# Fitting a two-helix minibinder to a DUF86 protein

A surface that mixes oily and charged side chains poses a double problem. A binder has to shield the oily groups from water while leaving each charge either solvated or paired. This site on a DUF86 domain-containing protein posed that problem for a 64-residue minibinder.

Target sequence: MKQKIDLPYFLHIRDAIRAIELFTKGKTLHHFRTDDYFQSAVLRKLEIIGEAVTHISKKLKVKAVDVPWRSIVGARNRLIHEYFSIDEKKTWGMVKKDIPVLKKQIESFLQPFEQKE

Starting binder: ESDVQINALLTKNIKDYLQRAIAAVKAAGKSKANKKRLKLLKKGYRESKKDYKELVAEEKKEAQ

Predicted complex (target, then binder):
């Protein structure tokens, strides 16, 4: 069964999203464009999300249709192939608009697998 | 938790999320974009419901 294999990748996505939220709290596009360390940290987490998505089974992806799986993988592929020539405004737009939506989706899928103290 | 139990729960959560998403799109009104999105969400919901039923049945067989 491939669905047990999927759970760890959902957890990786959740953790990367949480890191992005922590890194970007109170930050702006200007910070993202001008602070190389900050930019690299955010890009690394976006890459982790895209990589995890490539490992999620097709069977699950056809069920979770509201997640933009192809766009997420496409963004990761551009980060890998375009070295230091990223579209900073578009990437920051993803962080501010798309990541919060993905967070709610992933948390909804994971709610029984998360424990609260 | 067995693999079947984990898979059933993940599938149930996706099914329940899609049910809520369908309700939200219906409440947002009738547009060409909303009609297209609703059709997609309903397909995913049917697949999730089918898979969930199969996983529950498999879970019961493992408990025997």
């Amino acid at each position: 069964m491939k669905q047990k294999i999927d759970l760890p990748y959902f957890l990786h996505i959740r953790d990367a999203i949480r890191a992005i939220e922590l890194f970007t709290k109170g930050k702006t596009l200007h910070h993202f464009r001008t602070d190389d360390y900050f930019q690299s940290a955010v890009l690394r987490k976006l890459e982790i999300i895209g990589e995890a998505v490539t490992h999620i089974s097709k069977k699950l992806k056809v069920k979770a249709v509201d997640v933009p799986w192809r766009s997420i993988v496409g963004a990761r592929n551009r980060l890998i192939h375009e070295y230091f020539s990223i579209d900073e405004k578009k990437t920051w737009g993803m962080v501010k608009k798309d990541i919060p939506v993905l967070k709610k989706q992933i948390e909804s899928f994971l709610q029984p697998f998360e424990q609260k103290e | 938790e067995s693999d079947v139990q984990i898979n059933a729960l993940l599938t149930k959560n996706i099914k329940d999320y899609l049910q809520r998403a369908i309700a939200a799109v219906k409440a947002a009104g009738k547009s060409k974009a909303n009609k297209k999105r609703l059709k997609l969400l309903k397909k995913g919901y049917r697949e999730s419901k089918k898979d969930y039923k199969e996983l529950v049945a498999e879970e019961k067989k493992e408990a025997q």

Nothing was tested at the bench; all structures and binding outcomes were computed. Each round changed the parent sequence, meaning the best design so far, and only a variant that outranked it was carried forward.

## Round 1: Leu40 to Lys

The Leu40 to Lys variant's predicted affinity rose above the start's, making it the parent sequence. Both side chains, on the binder's second helix, rested against target Val65. Lysine may have kept that contact through its carbon stem while offering water a charged tip. Elsewhere, binder Asn7 gained a hydrogen bond to target Gln3.

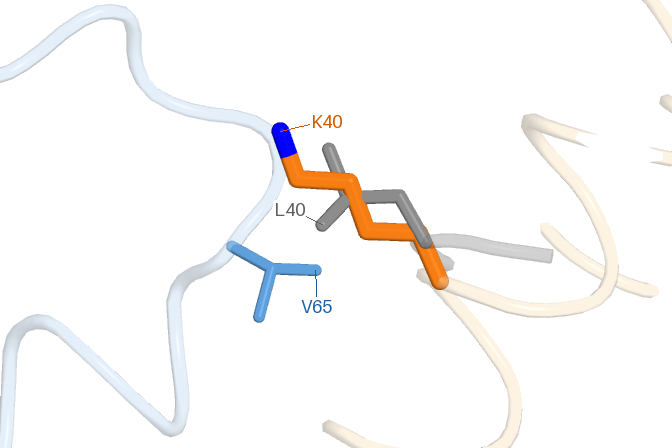
Leu40 to Lys beside target Val65, with the old side chain gray, the new one orange and the target blue. Here and below, any dashes link polar atoms that lie close in one sampled model; only those that persist from model to model count as bonds in the text.

## Round 2: Asn13 to Ile, Arg20 to Tyr, Glu47 to Trp

In the model, these changes appeared to compromise binding severely, leaving no reliable bound structure. Binder Asn13 had hydrogen-bonded to the backbone of target Phe109, which isoleucine's side chain cannot do. The other two positions only grazed the target, but their new rings may also have contributed.

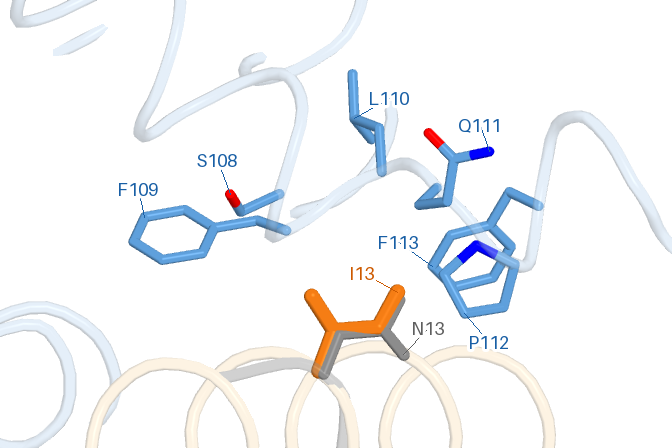
Asn13 to Ile, overlaid on the parent's pose, near target Phe109 and Pro112.

## Round 3: Glu1 to Met, Tyr17 to Arg, Ser48 to Ala

The computed effect of this trio was a large reduction in binding, with the binder's placement uncertain. It removed binder Glu1's salt bridge to target Lys116, along with the Tyr17 ring that lay against target Asp66, Gln105, Ser108 and Phe109. Either loss could have mattered.

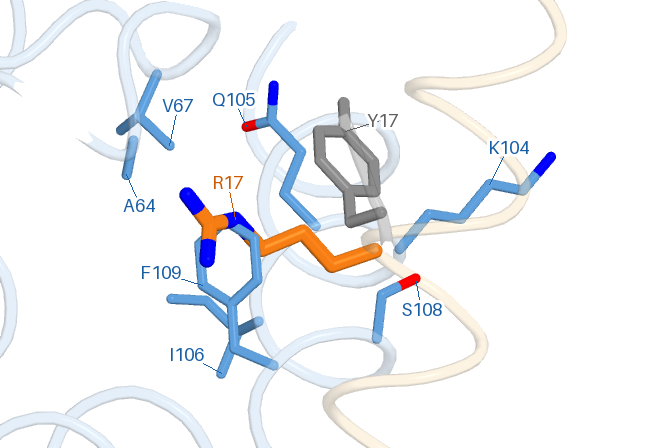
Tyr17 to Arg, overlaid on the parent's pose, near target Gln105, Ser108 and Phe109.

## Round 4: Asp3 to Glu

With Asp3 changed to Glu, the binder was expected to grip far more loosely than the parent sequence. Both residues, early in the first helix, touched target Ile5 and carried the same charge. The contacts did not explain why one extra carbon cost so much.

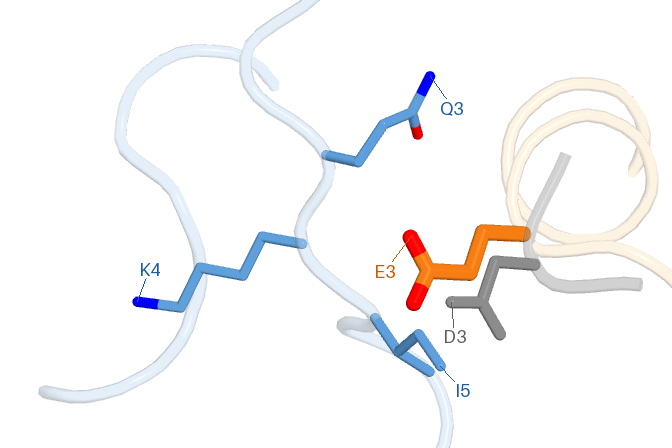
Asp3 to Glu beside target Gln3, Lys4 and Ile5.

## Round 5: Leu9 to Gln

The Leu9 to Gln variant's modelled affinity climbed above the parent's, and the change was kept. In the parent, this first-helix leucine touched target Phe113; glutamine met both Phe113 and Pro112. Leucine had also reached both in the starting design, so the benefit may instead have come from a polar tip suiting a partly exposed position.

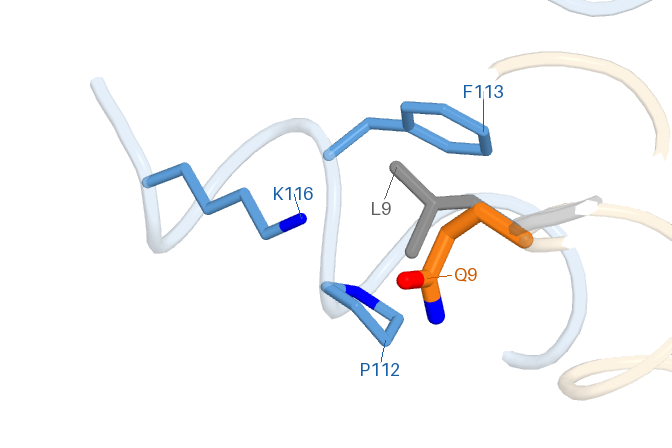
Leu9 to Gln beside target Pro112, Phe113 and Lys116.

## Round 6: Glu1 to Asp, Leu10 to Ala, Leu18 to Ser

By the prediction, this set badly weakened binding and gave no dependable pose. Binder Leu10 had nestled among target Phe10, Leu60, Phe109 and Phe113. Alanine's methyl group probably left that oily hollow underfilled, although the change was not tested alone.

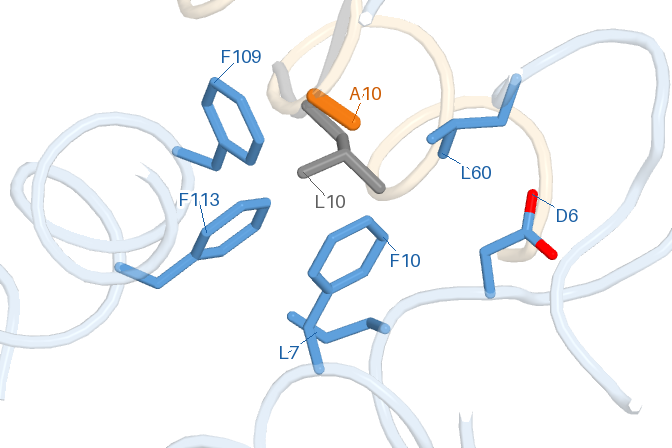
Leu10 to Ala, overlaid on the parent's pose, among target Phe10, Leu60, Phe109 and Phe113.

## Round 7: Tyr17 to Arg

The predicted effect of Tyr17 to Arg alone was a steep drop in binding. Tyrosine, on the first helix, had hydrogen-bonded to target Asp66 and Gln105. Arginine formed a salt bridge with Asp66 and a hydrogen bond with target Ser108, but binder Arg37 and Leu41 lost their own contacts with Asp66. The new charge pair seemingly displaced an existing one while sacrificing the ring's flat packing surface.

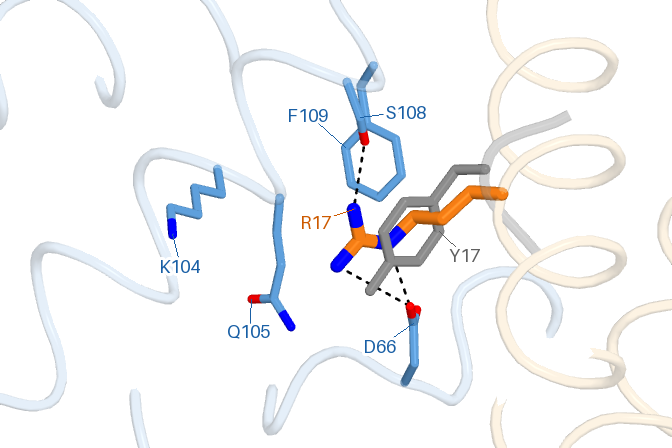
Tyr17 to Arg beside target Asp66, Gln105, Ser108 and Phe109.

## Round 8: Asp51 to Leu

Once Asp51 became Leu, the binder was predicted to hold much more weakly, and the model could not place it reliably. This second-helix aspartate had formed a salt bridge with target Lys63. Leucine has a similar shape but no charge, suggesting that the pairing mattered.

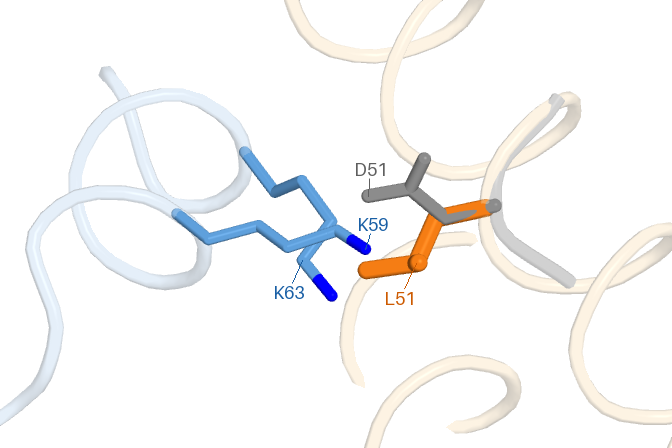
Asp51 to Leu, overlaid on the parent's pose, near target Lys59 and Lys63.

## Round 9: Asp3 to Glu, Tyr17 to Arg, Asp51 to Glu

This variant's computed affinity sank far below the parent's, with no trustworthy pose. The first two changes had each fared poorly alone, so the round could not show whether a longer acid at binder position 51 would suit target Lys63.

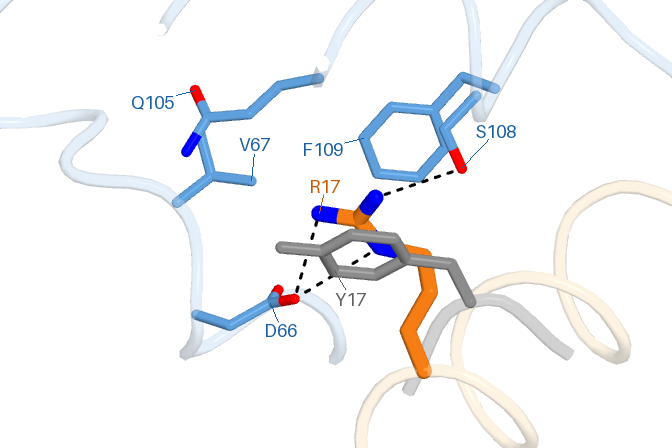
Tyr17 to Arg near target Asp66, Val67, Gln105 and Phe109.

## Round 10: Leu18 to Tyr

In the calculation, Leu18 to Tyr appeared to damage binding heavily, leaving the docking unresolved. This first-helix leucine had only brushed target Lys63 and Val65, so lost contacts explained little. The larger ring may have crowded the interface or the binder's own helices.

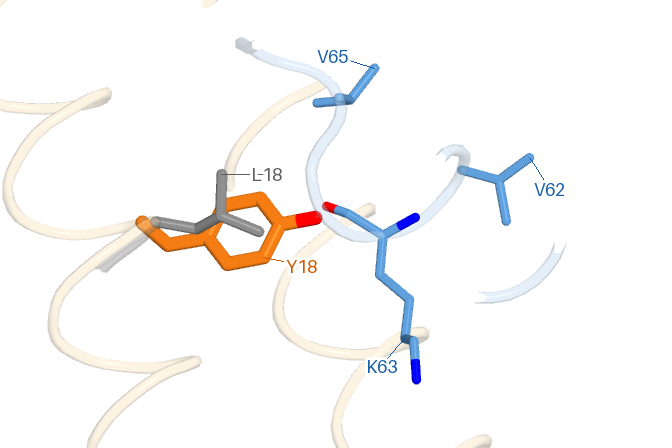
Leu18 to Tyr, overlaid on the parent's pose, near target Val62, Lys63 and Val65.

## Round 11: Ile6 to Val, Leu10 to Ala, Leu41 to Pro

The modelled effect of these changes was a major loss of binding, without a credible complex. Binder Ile6, against target Leu7 and Phe113, shrank along with its neighbour Leu10. Proline replaced a leucine touching target Asp66 and, lacking a backbone amide hydrogen, may also have disrupted the second helix.

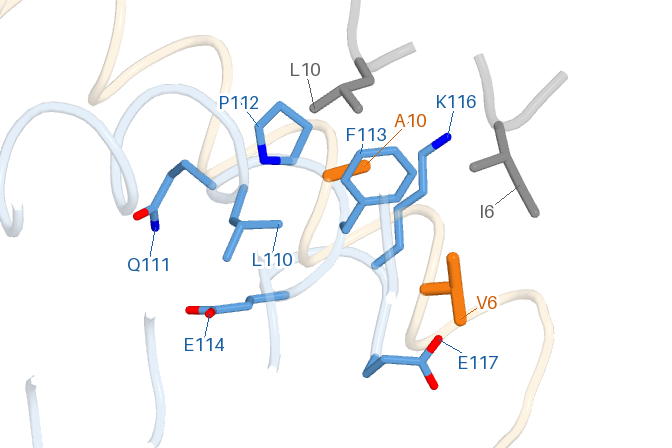
Leu10 to Ala and Ile6 to Val, overlaid on the parent's pose, near target Pro112 and Phe113.

## Round 12: Asp3 to Glu, Ile6 to Asp, Asp51 to Glu

With these changes, the expected grip was far looser than the parent's, and the pose was uncertain. Aspartate at binder position 6 would put a charge against oily target Leu7 and Phe113, though Asp3 to Glu could have accounted for the decline by itself.

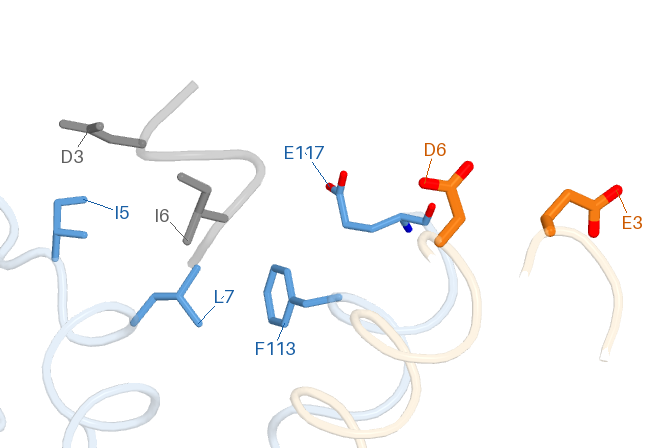
Asp3 to Glu and Ile6 to Asp, overlaid on the parent's pose, near target Ile5, Leu7 and Phe113.

## Round 13: Tyr17 to Ser, Asp51 to Lys, Leu55 to Ala

This variant's predicted affinity fell far beneath the parent's, and no clear binding mode emerged. Serine removed the ring at position 17, while lysine at 51 would face a like charge in target Lys63. Both were plausible causes; binder Leu55 had merely skimmed target Gln3.

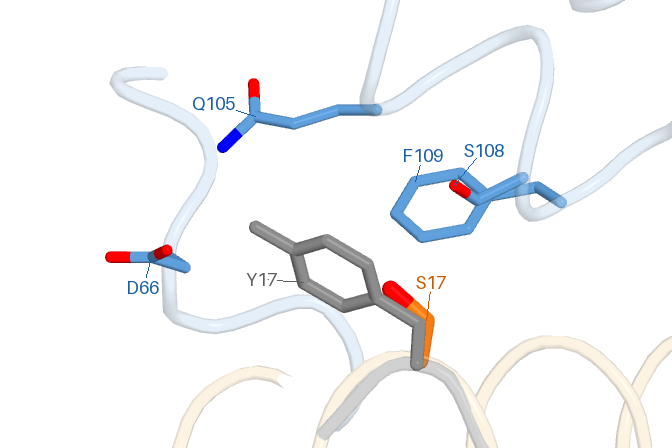
Tyr17 to Ser, overlaid on the parent's pose, near target Asp66, Gln105, Ser108 and Phe109.

## Round 14: Glu1 to Met, Ala21 to Gln, Lys40 to Leu

According to the model, this combination boosted binding, and it became the parent sequence. Binder Met1 and Gln21 made faint new contacts with target Phe113 and Asp66, respectively, and binder Ser48 settled against target Lys63. Position 40 returned to leucine, still touching target Val65. Lysine had ranked higher in round 1, so the other changes may have offset the reversal, but none was isolated here.

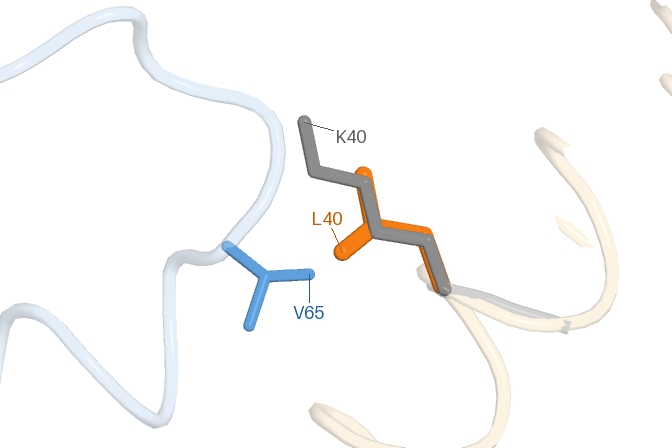
Lys40 to Leu beside target Val65.

## Round 15: Tyr17 to Lys

The computed effect of Tyr17 to Lys was a sharp reduction in binding. Lysine paired with target Asp66 and hydrogen-bonded to Ser108, but gave up target Gln105 and Phe109. Binder Gln21 gained a hydrogen bond to Asp66, while binder Leu41 and Ser48 lost their packing. Again, a salt bridge seemed a poor trade for the ring.

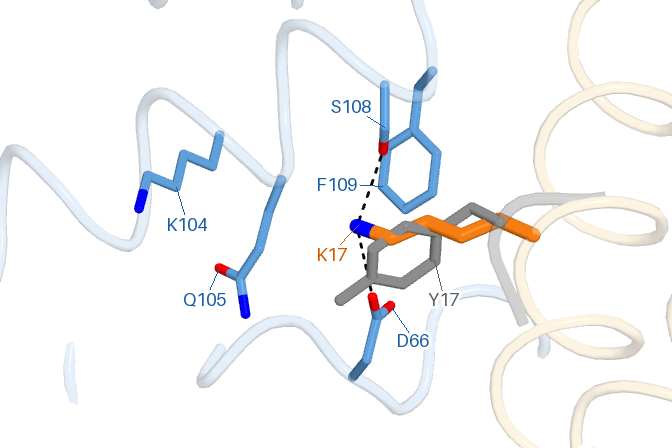
Tyr17 to Lys beside target Asp66, Gln105, Ser108 and Phe109.

## Round 16: Asp3 to Ser, Gln9 to Met, Arg37 to Phe

After these changes, the binder was predicted to hold far less tightly, with no convincing placement. Phenylalanine could not reproduce binder Arg37's salt bridge to target Asp66. Positions 3 and 9 had also been sensitive to change, so the cause remained open.

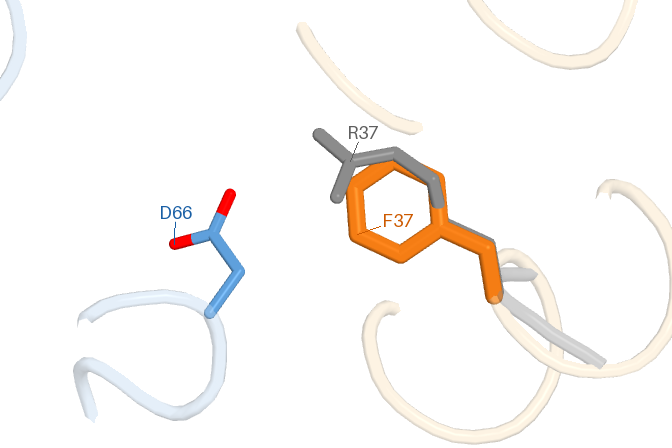
Arg37 to Phe, overlaid on the parent's pose, near target Asp66.

## Round 17: Ile6 to Trp, Ile14 to Met, Leu55 to Asp

This variant's modelled affinity dropped far below the parent's, and its pose was unreliable. Binder Ile14 had fitted among target Leu60, Lys63, Ala64 and Phe109. Flexible methionine there, bulky tryptophan at 6 or the new charge at 55 could each have spoiled the fit.

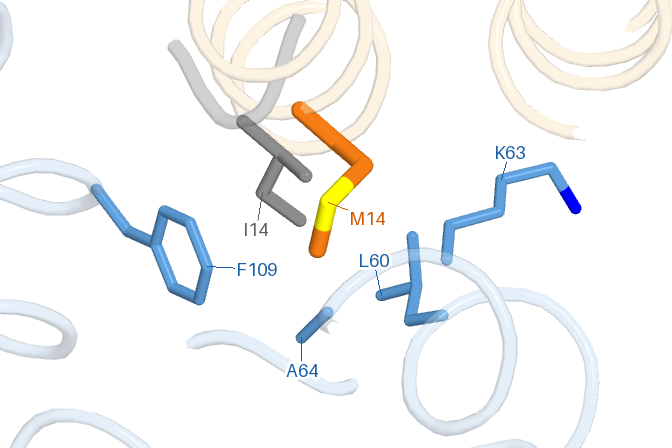
Ile14 to Met among target Leu60, Lys63, Ala64 and Phe109.

## The final design and what the target wants

The round 14 design ranked best, with predicted binding far better than the start's. Its net changes were Glu1 to Met, Leu9 to Gln and Ala21 to Gln.

Final binder: MSDVQINAQLTKNIKDYLQRQIAAVKAAGKSKANKKRLKLLKKGYRESKKDYKELVAEEKKEAQ

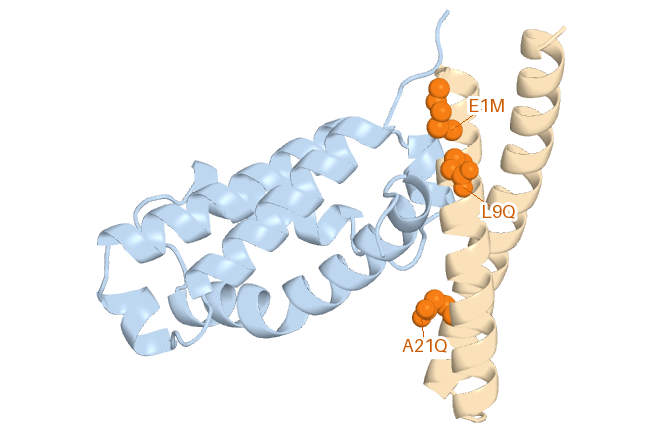
The final complex, with the target pale blue, the binder pale orange and side chains that differ from the start as orange spheres.

The predictions favored a stripe of branched hydrophobic residues on the binder's first helix, Ile6, Leu10 and Ile14, covering the target's patch around Leu60, Phe109 and Phe113. Polar binder residues bordered it: Asn7 and Asn13 bonded to the target's backbone, Thr11 reached target Lys63, and glutamine outranked leucine at 9. Position 17 favored tyrosine, which combined ring packing with hydrogen bonds, and position 3 favored aspartate.

On the second helix, the favored designs kept complementary charges, with binder Arg37 facing target Asp66 and binder Asp51 facing target Lys63. Binder Leu41 and either lysine or leucine at 40 covered the target's Val65 and Asp66 loop.

The clearest changes to avoid, each predicted to be costly alone, were a positive charge at 17, leucine at 51, tyrosine at 18 and glutamate at 3. Shrinking, enlarging or charging the hydrophobic stripe, or putting proline in a helix, also looked unfavorable, though that evidence came only from combined changes.